# Greasy Helices Ringed by Acid: A Seminar on One Designed Interface

Here is the chemical problem. Our target is a DUF5655 domain-containing protein from an Anaerolineae bacterium, and the site is mostly helical. It offers a binder greasy side chains, but sets them among acidic ones. A binder has to cover the grease without leaving charges or polar groups badly matched.

The target sequence: MKASDAIDRLFEGKPATLRATYDRLISELKQFGVLKESAKQTSIHLEKGSGFAGIHPRKTYFNLEFRTDYEIDDPRIVRLQKISAHRFEHTVKLEQESDVDGQLLEWLLDAYELSR

On the target, F32, L105 and L109 supply the nonpolar surface, Y112 adds an aromatic ring, and E28, E106, E113, D69 and D101 supply negative charge. Everything that follows, structures and outcomes alike, is computed; nobody has yet tested any of it at the bench.

The binder is a 94-residue minibinder, and it is our first template: MSEIKAKFYEYGKPKIVEIDGKEYEEQQYLLVLKKDGEFKAYRLIVHKEKGKILSIHAKRSSRKRKISKEDAEKIAKQAKKYFGEEFELKVVKQ

In its modelled complex, binder K7 forms a salt bridge with target E28, and binder R43 does the same with E106. Binder Y9, Y11, L30 and F39 pack against the helices. Each design below edits the best template so far.

## 1. E10Q and Y11D

Introduced into this binder, E10Q together with Y11D is predicted to be a severe setback for binding. The template stands.

In the template, binder E10 pairs with target G102 backbone to backbone, while the Y11 ring packs on G102, Q103 and E106 and hydrogen-bonds to E106. With both edits, the model finds no placement it trusts, so the new contacts can't be read. A likely factor is that D11 swaps a broad ring for a short acid beside acidic E106. The pair can't tell us what E10Q does alone.

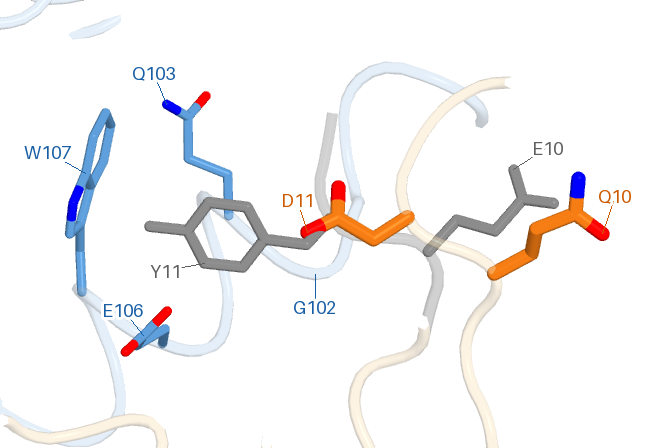
Close-up of Y11D and E10Q with target residues G102, Q103, E106 and W107; old side chains are gray, new ones orange and target residues blue. Here and below, any dashes link polar atoms that lie close in one sampled model; the text counts only contacts that most of the models share.

## 2. Y11E and F39Y

Relative to the running best, Y11E plus F39Y makes the binder a much poorer predicted binder of the target. We keep the template.

Y11 is the ring beside target E106. Binder F39 sits on a strand and packs on target F32, L109 and E113. The edited binder has no reliable modelled pose, so neither new side chain can be assigned a contact. E11 again puts negative charge where E106 already has it, a plausible source of repulsion. Whether the added hydroxyl at position 39 also hurts is left open.

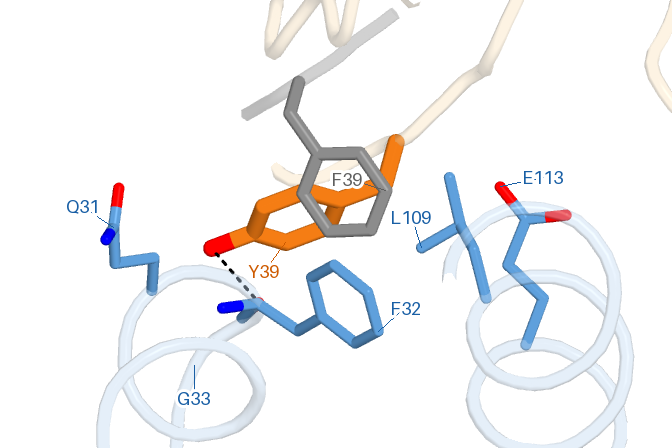
Close-up of F39Y with target residues Q31, F32, G33, L109 and E113.

## 3. K34D, F39H and K64L

Provided K34D, F39H and K64L are present, the binder's hold on the target is predicted to loosen. The template is unchanged.

Binder K34 starts with a hydrogen bond to the backbone of target Q31; D34 has no lasting contact. H39 still packs on target F32 and gains a hydrogen bond to the Q31 backbone, but loses L109 and E113. Position 64 touches nothing steadily before or after. The smaller nonpolar contact at 39 may contribute, though the three edits can't be separated.

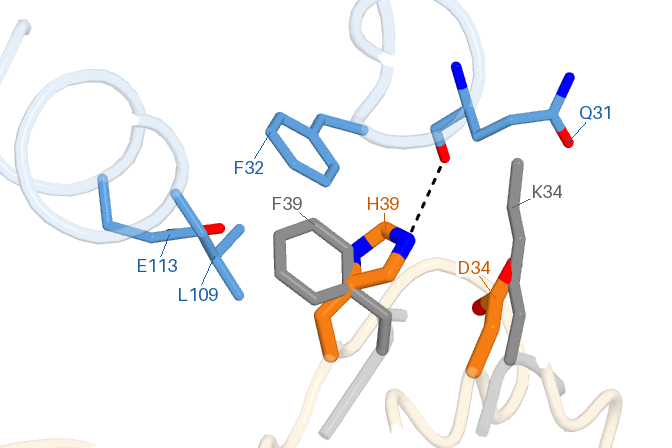
Close-up of F39H and K34D with target residues Q31, F32, L109 and E113.

## 4. K34A and F39Q

The K34A and F39Q substitutions are predicted to be neutral with respect to affinity for the target. With no gain, the template stays.

A34 gives up the hydrogen bond to the Q31 backbone and gets no steady contact in return. Q39 keeps its packing on target F32 and adds a hydrogen bond to that residue's backbone, while losing L109 and E113. Perhaps the new polar contact offsets some of the lost packing. As a pair, the edits show that this template can do without both original side chains at little predicted cost.

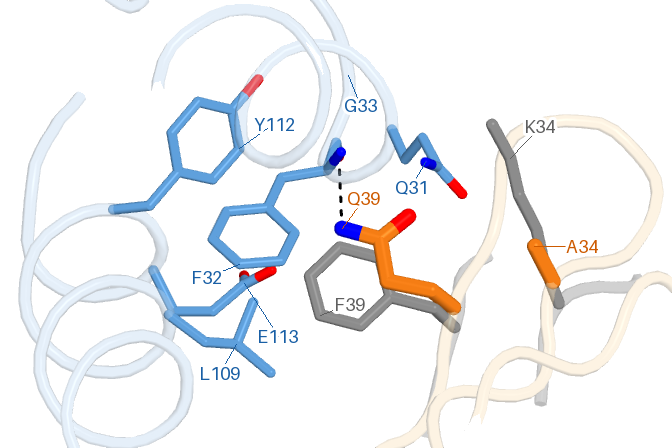
Close-up of F39Q and K34A with target residues Q31, F32, G33, L109, Y112 and E113.

## 5. I4V and K7L

Introduced into this binder, I4V with K7L is predicted to be an improvement for binding. Both edits are carried forward, giving a new template.

Binder K7, on the first strand, held a salt bridge to target E28. L7 gives that up and packs on target Q31 instead. The inference is that nonpolar contact suits this spot at least as well as a charge pair. Position 4 has no steady target contact with either side chain, but the two edits arrive together, so L7 can't claim all the credit.

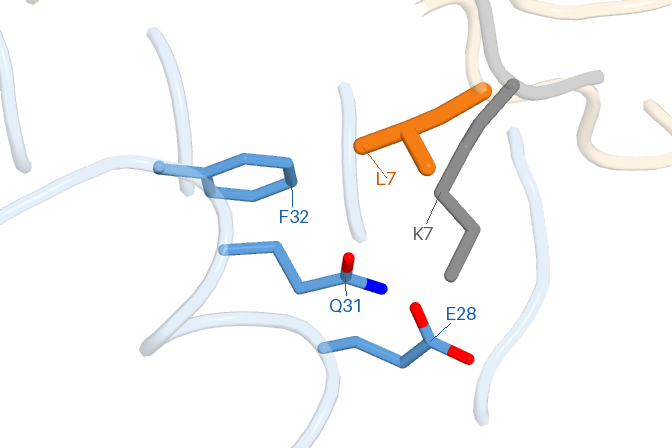
Close-up of K7L with target residues E28, Q31 and F32.

## 6. K34I, S68T and E86D

Relative to the running best, K34I, S68T and E86D together make the binder a better predicted binder of the target. All three join the template.

K34 reached the Q31 backbone through a hydrogen bond; I34 packs on target Q31 and F32. A greasy side chain beside F32 is a sensible match. Positions 68 and 86 don't touch the target steadily in either version. Elsewhere, binder K64 gains a salt bridge with target D69, while S61 loses its packing on E106 and S62 loses a hydrogen bond to D110. The gain belongs to the set.

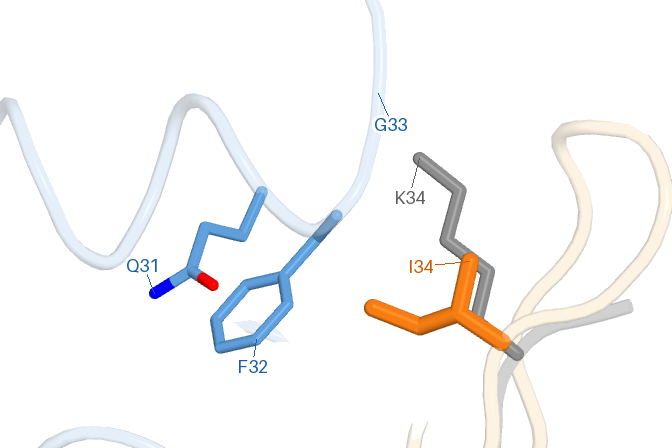
Close-up of K34I with target residues Q31, F32 and G33.

## 7. E10Y, Y11N and A41I

Provided E10Y, Y11N and A41I are present, the binder's hold on the target is predicted to loosen badly. The template stays as it was.

Y10 keeps the backbone pairing with target G102. N11 keeps its hydrogen bond to E106 and its packing on G102 and Q103, but no longer packs on E106. I41 packs on L109, where A41 made only slight contact, and binder S61 regains packing on E106. Losing the ring at 11 may matter, but these contacts don't account for so large a drop.

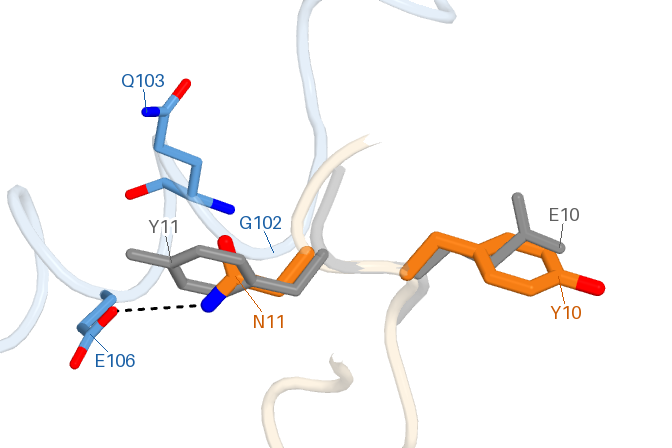
Close-up of Y11N and E10Y with target residues G102, Q103 and E106.

## 8. L30N and V32M

The L30N and V32M substitutions are predicted to reduce affinity for the target greatly. Neither is kept.

In the template, binder L30 packs on target G102, L105 and E106, and V32 packs on F32. In the new model the binder sits differently: N30 only grazes D101 and Q103, and M32 only grazes G102 and L105. A polar side chain is a poor replacement for leucine against L105, which may help unseat the binder. M32 remains nonpolar, so its share of the blame is unclear.

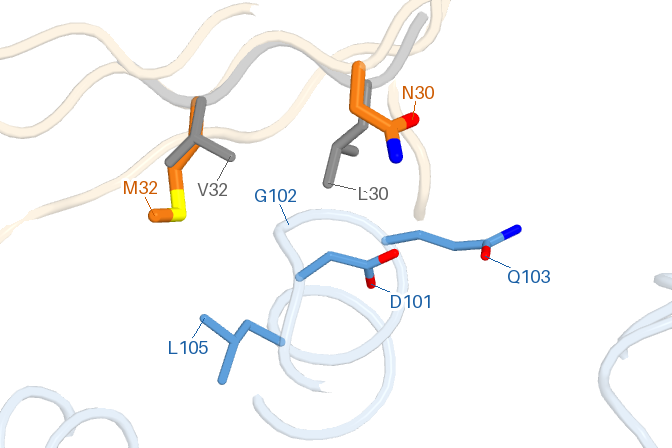
Close-up of L30N and V32M, with the old binder laid onto the new pose and target residues D101, G102, Q103 and L105.

## 9. V32T, F39Q and R43W

Introduced into this binder, V32T, F39Q and R43W are together predicted to be a severe setback for binding. The template holds its place.

Before the edits, V32 packs on target F32; F39 covers F32, L109, Y112 and E113; and R43 forms a salt bridge with E106. Afterwards the model is unsure where the binder sits. R43W removes a positive charge that had an acidic partner, one reasonable contributor. F39Q was tolerated earlier beside K34A, so it needn't be the culprit here.

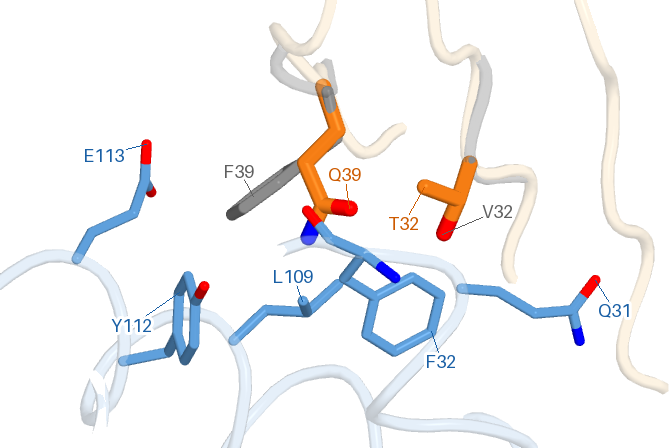
Close-up of F39Q and V32T, with the variant laid onto the earlier design's pose and target residues Q31, F32, L109, Y112 and E113.

## 10. I34D and R43Q

Relative to the running best, I34D plus R43Q makes the binder a much poorer predicted binder of the target. Both edits are dropped.

I34 packs on target Q31 and F32, and R43 is paired with E106. The edited complex can't be placed with confidence. The chemistry points one way: D34 sets a charge where a greasy side chain met F32, and Q43 can't replace arginine's positive charge. How the loss divides between them is unknown.

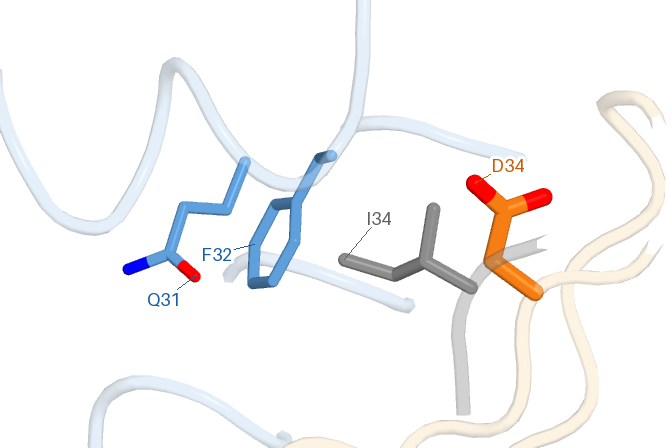
Close-up of I34D with target residues Q31 and F32.

## 11. Y11H and L30A

Provided Y11H and L30A are present, the binder's hold on the target is predicted to loosen severely. We return to the template.

Binder Y11 and L30 both pack on target G102 and E106; Y11 also reaches Q103, and L30 reaches L105. With H11 and A30, no dependable pose emerges. Both replacements are smaller, and lost packing surface is the simplest inference. Histidine's ring is evidently not enough to rescue this pair.

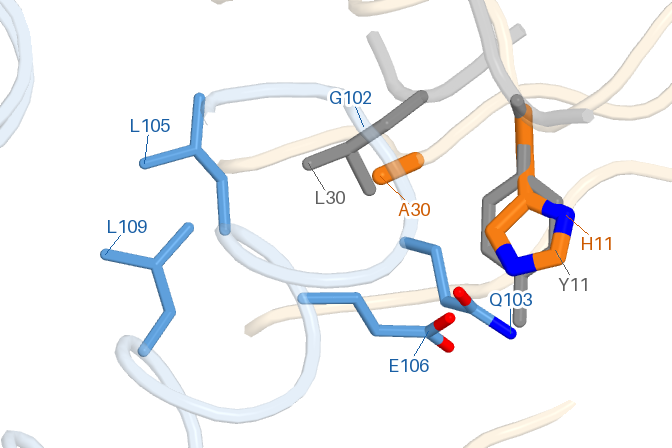
Close-up of Y11H and L30A with target residues G102, Q103, L105, E106 and L109.

## 12. I34S, F39W and S61P

The I34S, F39W and S61P substitutions are predicted to reduce affinity for the target greatly. The template remains.

S34 loses the packing on target Q31 and F32. W39 keeps F32, L109 and E113, gains a hydrogen bond to the F32 backbone, and loses Y112. P61 packs on E106 but gives up the hydrogen bond that S61 made there. The salt bridge between binder K64 and target D69 also disappears. Small, polar S34 is a poor match for F32, though it is only one of several changes.

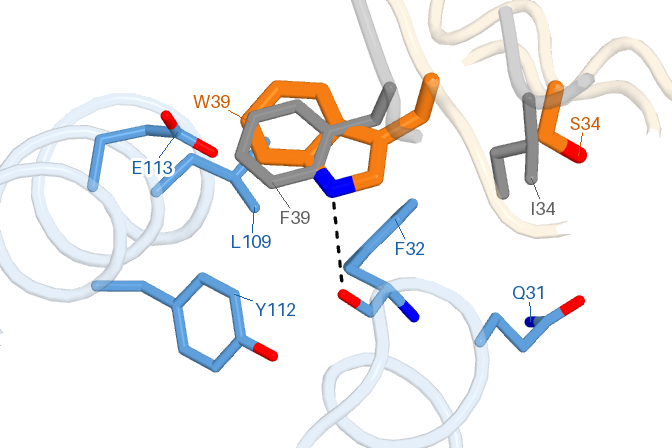
Close-up of F39W and I34S with target residues Q31, F32, L109, Y112 and E113.

## 13. E10L and Y11F

Introduced into this binder, E10L with Y11F is predicted to be a neutral change for binding. The template isn't replaced.

L10 keeps the backbone pairing with target G102. F11 keeps the packing on G102, Q103 and E106 but loses the hydrogen bond to E106, and binder S61 gains packing on E106. It seems that the ring matters more at position 11 than the hydroxyl, although a small compensation from L10 or S61 can't be excluded.

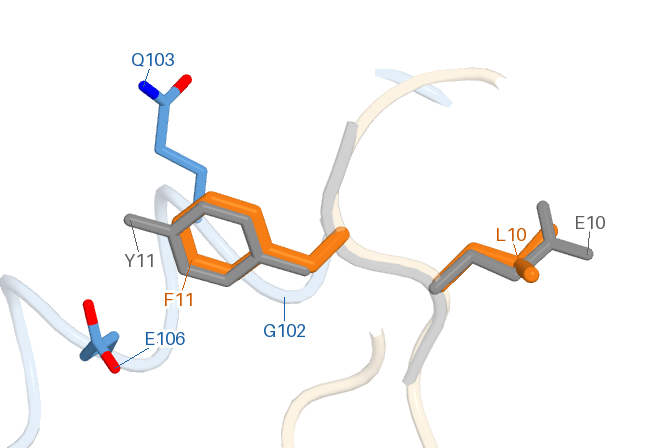
Close-up of Y11F and E10L with target residues G102, Q103 and E106.

## 14. Y9S and L30S

Relative to the running best, Y9S plus L30S makes the binder a far poorer predicted binder of the target. Neither edit survives.

Binder Y9 hydrogen-bonds to target E28 and packs on E28, F32 and L105, while L30 packs on G102, L105 and E106. Once both are serine, the predicted complex loses its definition. Two large side chains facing L105 have become small and polar, so lost nonpolar cover is a fair inference.

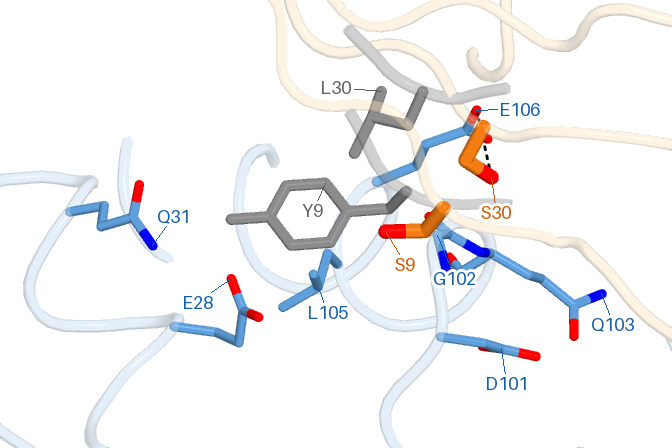
Close-up of Y9S and L30S with target residues E28, Q31, D101, G102, Q103, L105 and E106.

## 15. Y11S, V32W and S61K

Provided Y11S, V32W and S61K are present, the binder's hold on the target is predicted to loosen drastically. The template carries on.

Y11 supplies its ring and a hydrogen bond at target E106, S61 hydrogen-bonds to the same residue, and V32 packs on F32. The edited version yields no trustworthy pose. S11 lacks the ring, and W32 is much bulkier than valine; either could disturb the fit. K61 brings positive charge near E106, but that is evidently no rescue.

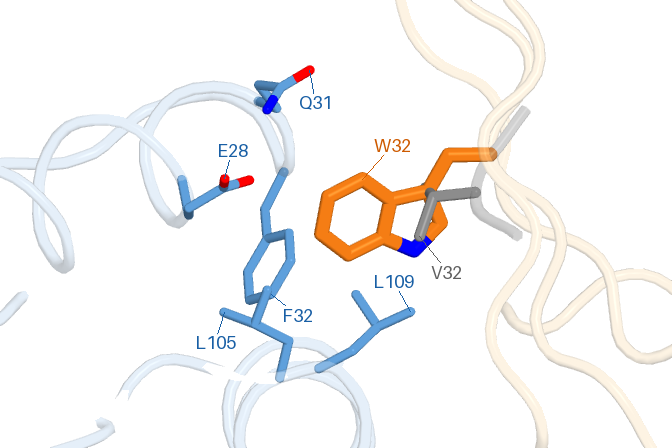
Close-up of V32W with target residues E28, Q31, F32, L105 and L109.

## 16. L30Q and F39H

The L30Q and F39H substitutions are predicted to reduce affinity for the target greatly. The template is retained.

Q30 still packs on target G102 and E106 but loses L105. H39 keeps L109, Y112 and E113 and gains a hydrogen bond to E113, yet loses F32. Both edits trade nonpolar contact for polarity, which probably costs more than the new hydrogen bond returns.

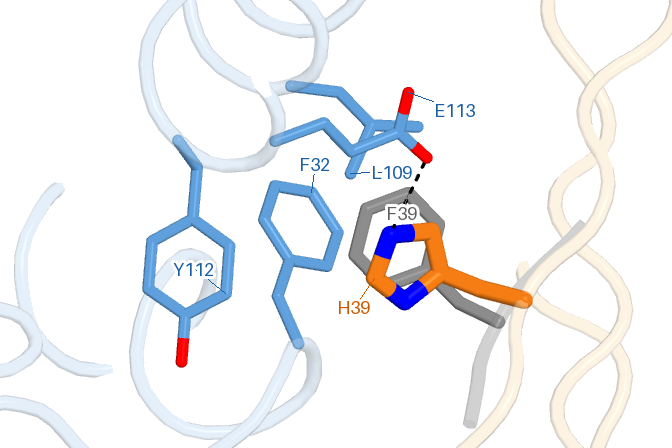
Close-up of F39H with target residues F32, L109, Y112 and E113.

## 17. L7R, E10D and L30E

Introduced into this binder, L7R, E10D and L30E are together predicted to be a clear setback for binding. The template is kept.

R7 gains a salt bridge with target E28 and a hydrogen bond to Q31, still packs on Q31, and loses F32. D10 keeps the backbone pairing with G102. E30 loses L105 and places its negative charge close to E106, where repulsion is likely. Binder S61 gains packing on E106, but the set still falls short.

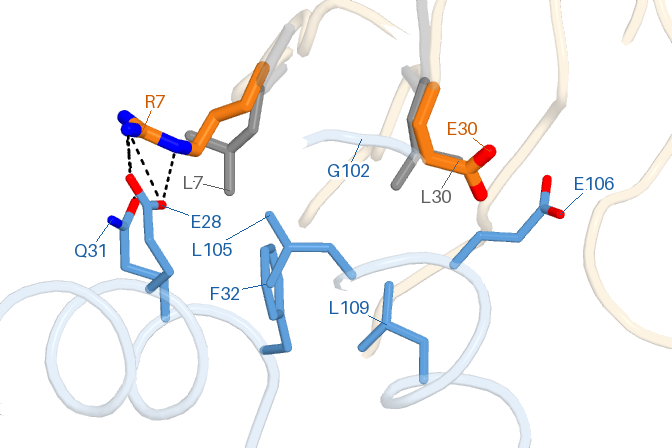
Close-up of L30E and L7R with target residues E28, Q31, F32, G102, L105, E106 and L109.

## What this target wants

The best design is the template from the sixth round, carrying I4V, K7L, K34I, S68T and E86D. It is predicted to be far better than the starting binder: MSEVKALFYEYGKPKIVEIDGKEYEEQQYLLVLIKDGEFKAYRLIVHKEKGKILSIHAKRSSRKRKITKEDAEKIAKQAKKYFGEDFELKVVKQ

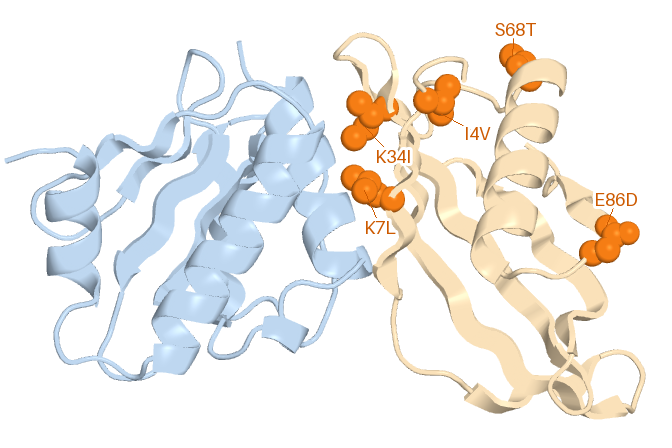
The whole final complex, with the target pale blue, the binder pale orange, and the side chains that differ from the start shown as orange spheres.

The predictions favor a nonpolar face across the binder's strands. Positions 7 and 34 do well with leucine and isoleucine near target Q31 and F32. At 34, alanine was tolerated in one pairing, while aspartate and serine appeared only in losing sets. Leucine at 30 looks valuable against L105: every polar or smaller replacement came with a loss, though never alone. Valine at 32 is also worth keeping, since threonine, methionine and tryptophan all arrived in failing combinations.

Position 11 wants an aromatic ring, with tyrosine and phenylalanine the two that held up. Avoid acids there, beside E106. Tyrosine at 9 is a sensible choice for spanning E28, F32 and L105, though it was tested only once, in a pair. Position 10 meets G102 through its backbone, so its side chain may be freer; leucine was tolerated.

Phenylalanine at 39 covers the most ground, but the evidence is mixed, because glutamine was neutral in one background. Keep arginine at 43 to answer E106, and lysine at 64 to answer D69, with the caution that neither was isolated. Above all, the predictions favor covering the grease first, placing positive charge where an acid waits, and keeping negative charge away from E106.